Client: The target is NrdI from Bacillaceae, the flavoprotein that helps assemble class Ib ribonucleotide reductase, and its sequence (perhaps one domain) is: MKIYYYSIAGNIRRFLANCQLDAELLNASTIAAEPFVLVTNTLGFGEVPAPVAAFLRNNHRHLVAVASSGNRNWADNFARSADLISEQYNVPIILKFEMEGTPEDAKYFTERVRCIDETYRVK
The binder is an 84-residue minibinder, the first parent, and its sequence is: MTPGEKAVPANWVLRKKSYQSHLKELQKKRAETRAAIAKGPTGDNQQDLKELNDAIAQLKDMLKNIPATKKQALADFREAERRQ

A model of the two together, with the target as the first chain:
């Protein structure tokens, strides 16, 4: 399963380094040619970062699930970008994690991605 | 004035404060990252700086655009009420 990500201050980059998954940094011009999981930060008042929003406008047909990182100091807006993406594109949220996540977060995310990949390989 | 109309300005005050707080947090982390690079640049801390610069620019643009975005949101809210 392909992973596209956007990272702020290295949080998601370091999270995914612990997952041993095929992950690629996205930008607004990135084209997804296969089913993918998105991992993103939350910005400002709970917003989806602009490069992520642009990427999804062009690639949402291949989006299968989303995960988001946040800061629990933002309370009601914690990892809210995942909620916005899930509502807009009707995809499940795998995980909301704090900052760069824990080893348990990385293990859980990896197992969920593997399960989703098996679903897409069903004949 | 309706309760919804009274709430629109307060909601945008909270949004502006949140953008400012997030910007301040990232600017602090950028200063720390720059100090770390000065002591020993790595691929990781140089990429951290690139990501921080991009996020800071987005927050500054979001702050700059608040007056226009708020004006549009209030207009949309009033239009929705007229359709009731």
Where does the parent sit on the target, and how far can the answers be trusted?

Consultant: Everything here is computed: the structures are modelled, the outcomes come from a model's own score of the interface, and nothing has been measured. In the model, two binder helices lie across the target's loops. In helix 1, L14, R15, S18 and Y19 meet the target's F45, with R15 and Y19 also reaching its E47. S18 and S21 touch the target's W74, H22 meets L43 and G44, and L26 meets I8. In helix 2, D44, D48 and E51 pair with the target's R13, D54 and Q58 hydrogen-bond to its Y6, and L59 and M62 cover its L43.

Client: Start with helix 1. Relative to the parent, would L14A be expected to raise or lower binding to the target?

Consultant: Neither; it would likely leave binding unchanged, so the parent stays. L14 rests on the target's F45, and the smaller A14 still does. The extra bulk of leucine probably adds little here.

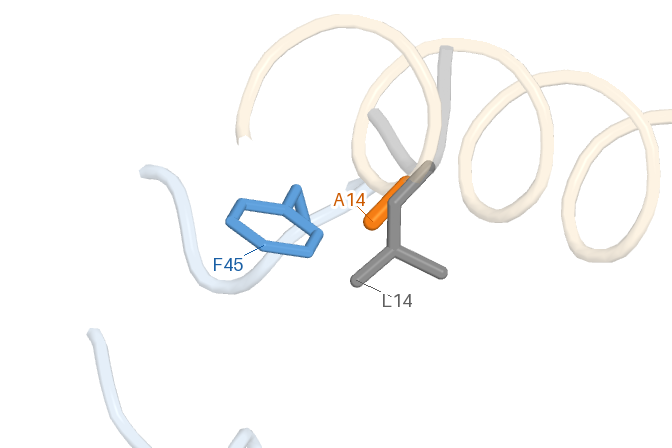
L14A beside the target's F45, with the old side chain in gray, the new one in orange and the target's residues in blue. Here and below, any dashes link polar atoms that lie close in one sampled model; the text follows the consensus of the predictions, so the two can differ.

Client: Could you advise me whether S18A is predicted to weaken or strengthen the binder's grip on the target?

Consultant: Neither, the predicted grip is essentially unchanged, and the parent is kept. S18 touches the target's F45 and W74, and A18 touches the same two. The serine hydroxyl makes no hydrogen bond to the target in the model, so losing it likely costs little.

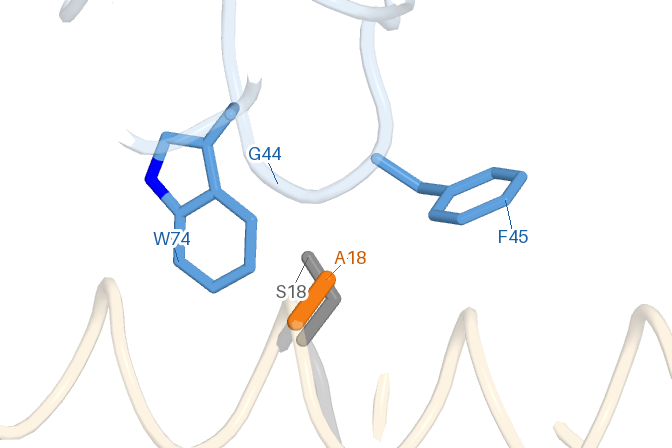
S18A near the target's G44, F45 and W74.

Client: Now a double mutant, Y19N+L59P, with one substitution in each helix. Is predicted binding gained or reduced?

Consultant: Reduced, and by a large margin, so the parent stands. Y19 lies against the target's G44, F45 and E47 and hydrogen-bonds to E47, while L59 covers L43. For the mutant, the model settles on no pose it trusts, so the new contacts can't be read. Proline tends to break helices, which may account for much of the drop, but the pair doesn't show how the two share it.

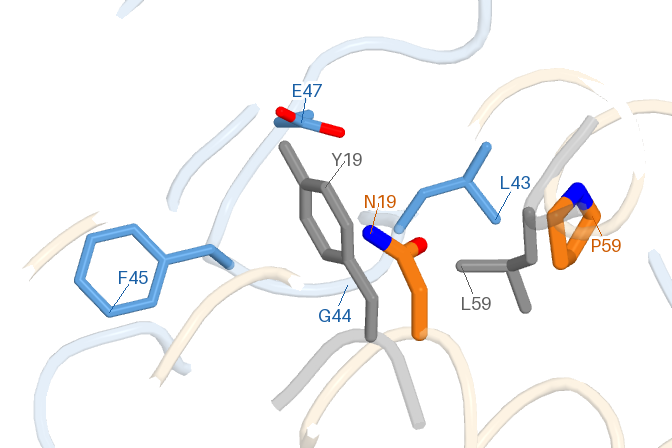
Y19N and L59P, with the target's L43, G44, F45 and E47.

Client: Relative to the parent, would E25Q be expected to raise or lower binding?

Consultant: Neither; binding is predicted to stay about where it is, and the parent is retained. E25 only grazes the target's N71 and W74, and Q25 does the same. Elsewhere, the binder's D48 picks up a contact with the target's A9. A charge this loosely placed probably matters little.

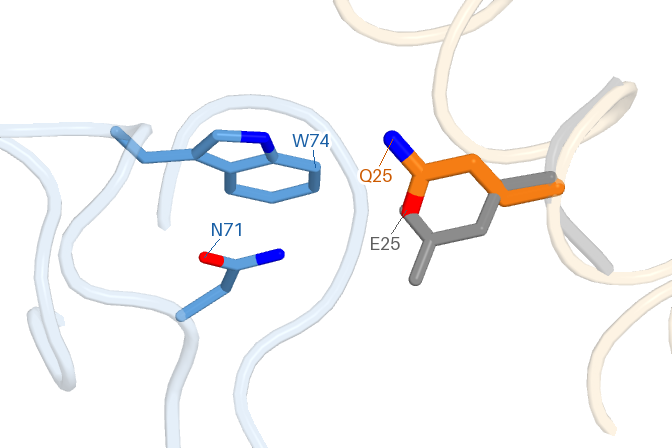
E25Q at the target's N71 and W74.

Client: What about S18A+S21W? Is this mutant predicted to weaken or strengthen the grip?

Consultant: Neither; the forecast is level with the parent, which isn't replaced. A18 keeps the contacts S18 had with the target's F45 and W74. S21 already touches W74, and W21 touches it too. The larger aromatic surface reaches no additional target residue here, which may be why nothing is gained.

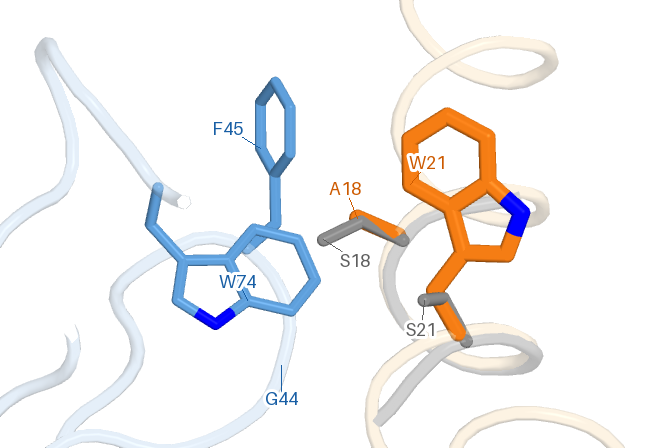
S18A and S21W around the target's G44, F45 and W74.

Client: Is predicted binding gained or reduced with S21M+Q47E?

Consultant: Neither; it's unchanged, and the same parent goes on. M21 loses the steady contact S21 had with the target's W74. In helix 2, the binder's Q47 lies against the target's R13, and so does its replacement, E47. An acid should suit an arginine, but the model shows no salt bridge between them, which may explain the lack of benefit.

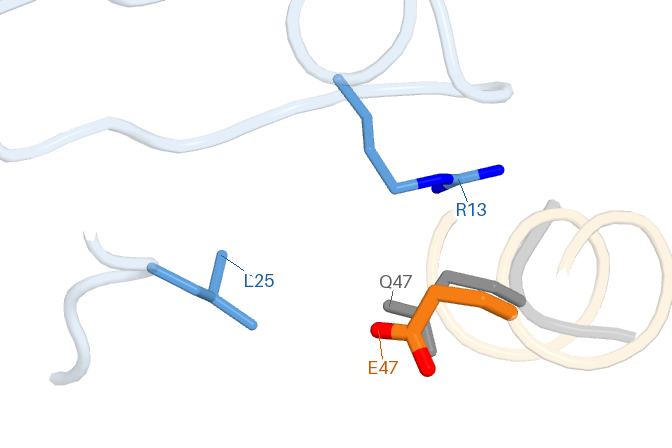
Q47E on the binder, near the target's R13 and L25.

Client: Relative to the parent, would R15E+S21T be expected to raise or lower binding?

Consultant: Lower it, most likely, so the parent remains. R15 rests on the target's F45 and forms a salt bridge with its E47. The binder's E15 still touches F45 but now puts a negative charge close to that negative E47, and repulsion is the likeliest reason for the drop. T21 keeps the contact with W74, though the pair leaves its share untested. The binder's L59 also loses the target's L43.

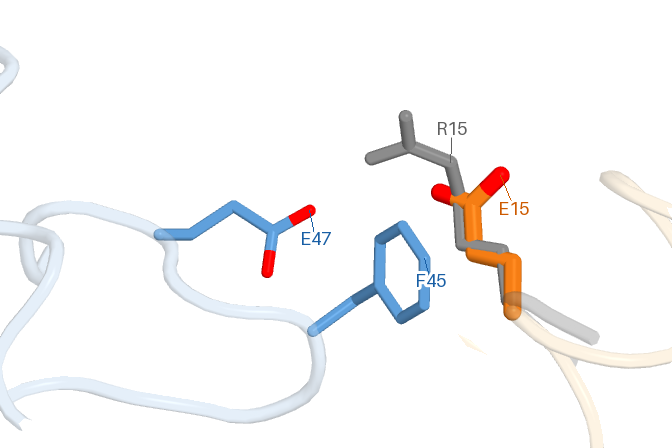
R15E facing the target's F45 and E47.

Client: Could you say whether S18A+A31E is predicted to weaken or strengthen the grip?

Consultant: Neither, the grip is expected to hold as it was, with no change of parent. A18 stays on the target's F45 but no longer touches W74. At 31, neither the alanine nor the glutamate has a steady contact with the target, so the added charge probably has little there to act on.

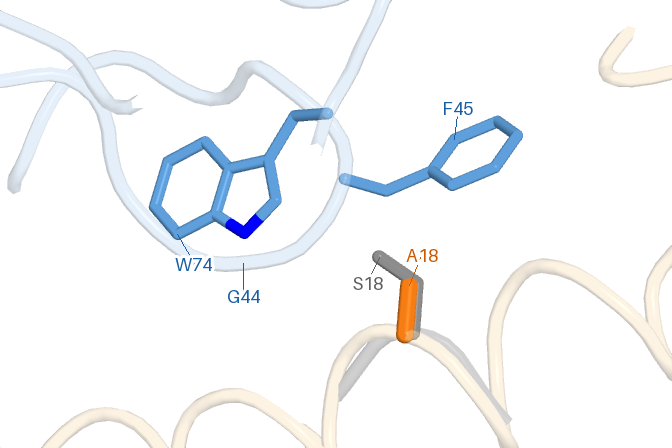
S18A near the target's G44, F45 and W74.

Client: Is predicted binding gained or reduced with R15F+E25R?

Consultant: Reduced, and the parent is kept. F15 can't form the salt bridge that R15 makes with the target's E47, which is a likely part of the loss. R25 replaces a residue that only brushed N71 and W74. The model gives no dependable pose for this mutant, so its contacts are unknown and the two substitutions can't be told apart.

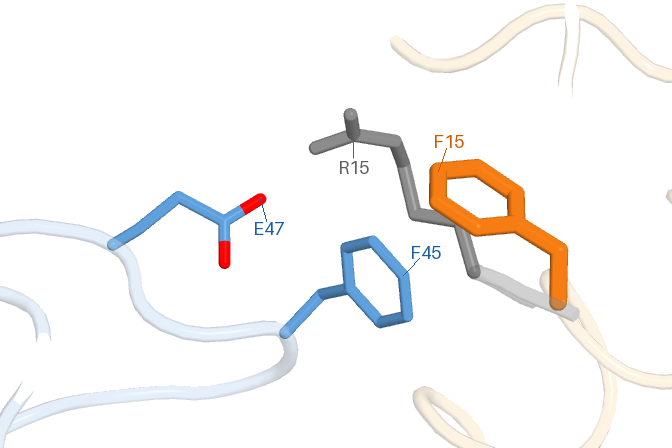
R15F laid onto the earlier design's pose, with the target's F45 and E47.

Client: In helix 2, would Q58W+M62N be expected to raise or lower binding relative to the parent?

Consultant: Lower it, most likely, leaving the parent in place. Q58 hydrogen-bonds to the target's Y6 and to the backbone of its A50, and also touches L43. M62 lies on L43 and E47. The mutant has no pose clear enough to read. Tryptophan is much bulkier than glutamine and asparagine is more polar than methionine, so either could disturb this patch, but the pair doesn't say which does.

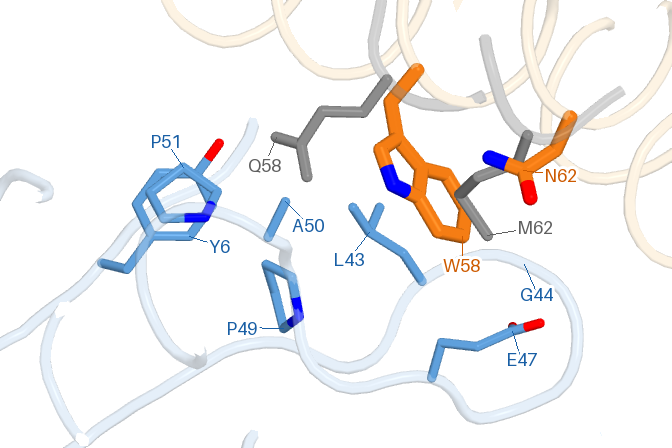
Q58W and M62N, with the target's Y6, L43, G44, E47, P49, A50 and P51.

Client: And R15E+L52Y: is it predicted to weaken or strengthen the grip?

Consultant: Weakens it, by a large predicted margin, so the parent is unchanged. R15 pairs with the target's E47, and L52 touches its A9. No reliable pose comes back, so the new contacts are unknown. An acid at 15 would again face the acidic E47, a likely part of the problem. Y52 may add to it by its size, but it isn't tested alone.

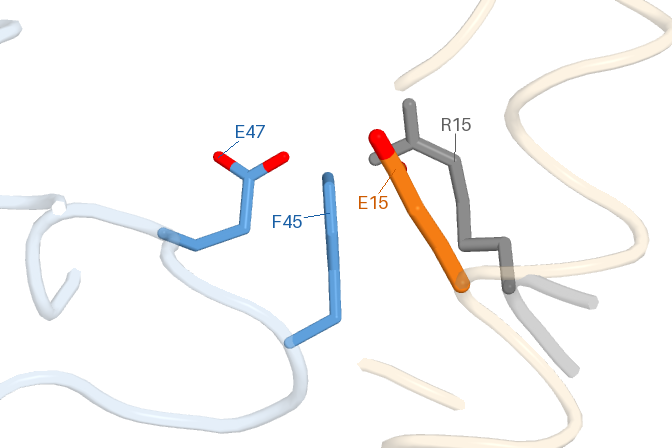
R15E by the target's F45 and E47.

Client: Is predicted binding gained or reduced with S18A+E51A?

Consultant: Gained, and this mutant becomes the new parent. E51 has a salt bridge with the target's R13 and hydrogen bonds to S7 and to the backbone of A9 and G10; A51 keeps only a contact with I8. S18A alone leaves the prediction level, so the gain points to E51A. Burying a charge is costly, and that cost may outweigh the bonds it makes. Around it, the binder's D44 still touches R13 but loses its bonds to R13's neighbor R14, its N11 gains F45, and its Q47 moves from R13 to L25.

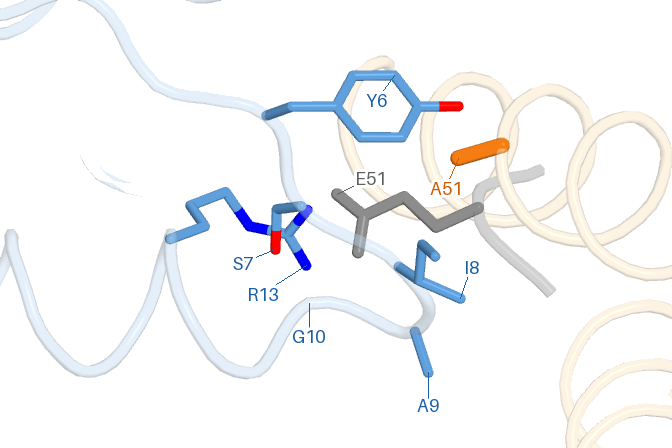
E51A among the target's Y6, S7, I8, A9, G10 and R13.

Client: With A18 and A51 now in the parent, would S21W+D54E be expected to raise or lower binding?

Consultant: Raise it, most likely, and the parent now carries these two as well. In the previous parent, S21 has no steady contact with the target, while W21 lies on N71 and W74. D54 only skims Y6 and P51, whereas the longer E54 hydrogen-bonds to Y6. The backbone of the binder's A51 also bonds to Y6, though N11 loses F45. Greater reach at both positions is a plausible reason, but the two aren't separated.

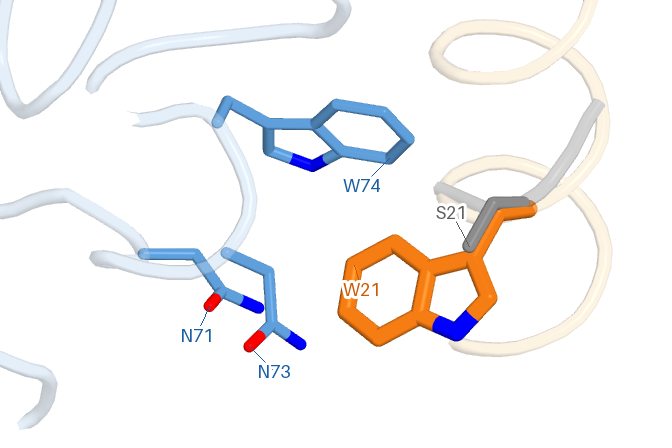
S21W near the target's N71, N73 and W74.

Client: Is L14M+A18F predicted to weaken or strengthen the grip on the target?

Consultant: Weakens it, so the parent holds. M14 has only a marginal contact with the target's F45, where L14 has a firm one. F18 still touches F45 and W74, but the backbone bond from the binder's A51 to Y6 is gone. F18 may simply be too large for a spot that alanine fills, though M14 could share the blame.

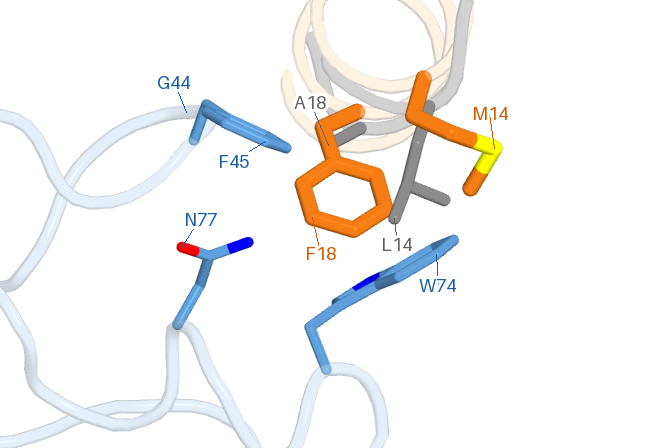
L14M and A18F near the target's G44, F45, W74 and N77.

Client: Is predicted binding gained or reduced with A51R?

Consultant: Reduced, and A51 remains in the parent. A51 touches the target's Y6 and I8, and its backbone bonds to Y6. R51 touches Y6 and S7 but loses I8 and the backbone bond. A long, charged side chain is probably a poor substitute for a small one against the oily I8.

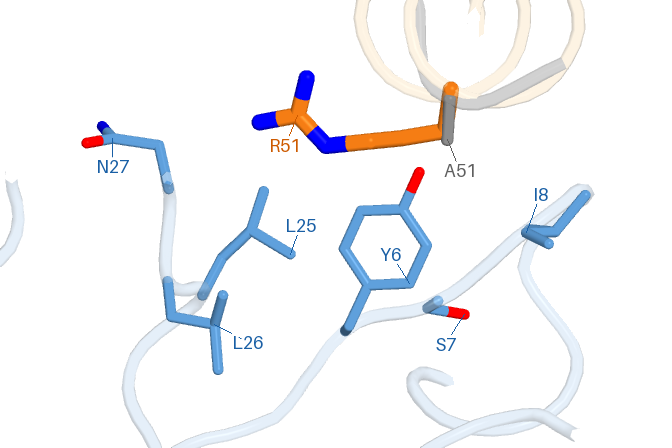
A51R with the target's Y6, S7, I8, L25, L26 and N27.

Client: Would P9V, near the start of helix 1, be expected to raise or lower binding relative to the parent?

Consultant: Raise it, most likely, and V9 joins the parent. The contacts don't explain this. Neither P9 nor V9 has a steady contact with the target, and the only change listed is a loss, as the binder's K29 leaves the target's A9.

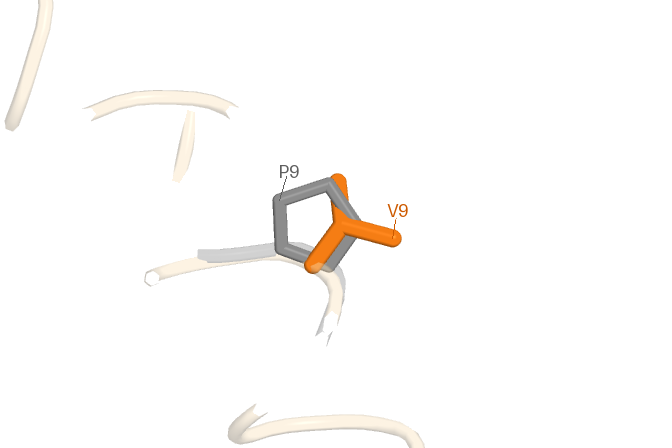
P9V, where no target residue is close enough to be drawn.

Client: Is M62K predicted to weaken or strengthen the grip?

Consultant: Weakens it, so M62 stays in the parent. M62 covers the target's L43 and E47, but K62 touches only E47. The binder's A55 picks up L43, apparently without making good the loss. Lysine's charge suits E47, yet the oily contact with L43 seems to be worth more.

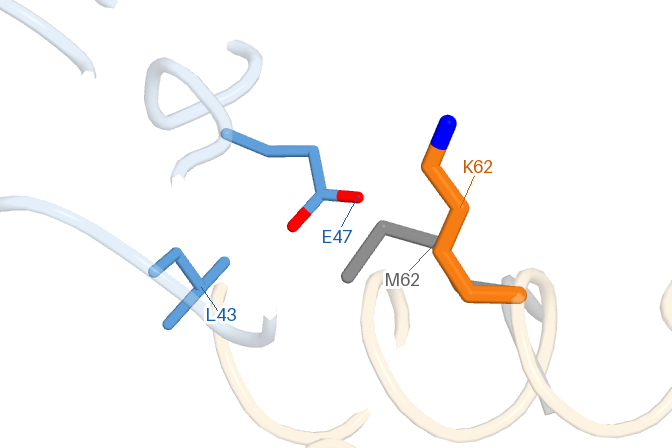
M62K at the target's L43 and E47.

Client: Is predicted binding gained or reduced with A55V?

Consultant: Neither; it's unchanged, and A55 stays. A55 touches the target's I8, while V55 touches I8, Y6 and L43. Against that, the binder's L26 loses I8, so the gain and the loss may cancel.

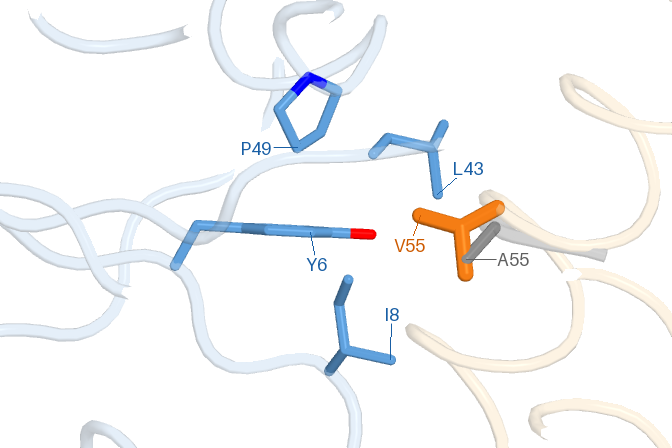
A55V beside the target's Y6, I8, L43 and P49.

Client: Which design is the overall best?

Consultant: The last parent, which is the starting design with P9V+S18A+S21W+E51A+D54E. It's predicted to bind far better than the start, with a confidently modelled interface, though whether it really binds is unknown. Its sequence is: MTPGEKAVVANWVLRKKAYQWHLKELQKKRAETRAAIAKGPTGDNQQDLKALNEAIAQLKDMLKNIPATKKQALADFREAERRQ

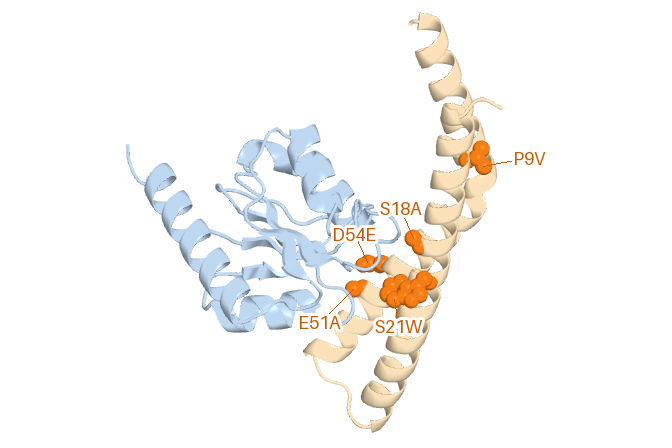
The whole final complex, with the target in pale blue, the binder in pale orange and the side chains that differ from the start as orange spheres.

Client: What does this target want from a binder?

Consultant: On helix 1, the predictions favor a positive charge at 15, facing the target's E47. Every mutant with glutamate or phenylalanine there is predicted to be worse, though always with a second substitution. Y19 and H22 carry contacts to the loop from L43 to E47, but H22 is never varied, and Y19 only alongside a proline. Position 18 favors a small residue: alanine matches serine, while phenylalanine appears only in a weaker pair. Leucine or alanine serves at 14. Tryptophan at 21 can cover N71 and W74, but it gives no gain in one pair and shares the credit in another.

On helix 2, position 51 favors small and uncharged, since arginine lowers the prediction and replacing glutamate appears to raise it. Acids at 44 and 48 answer the target's R13, though neither is varied. Glutamate at 54 reaches Y6, with its own share of the gain unproven. Q58 and the leucines at 52 and 59 hold contacts worth keeping, but each is changed only in pairs. Methionine at 62 suits L43 better than lysine, and 55 accepts alanine or valine.

What the predictions advise against is an acid facing E47, a long charged side chain against I8, the loss of oily cover over L43 and, more tentatively, a proline within a helix. Valine at 9 is favored too, for reasons the contacts don't show.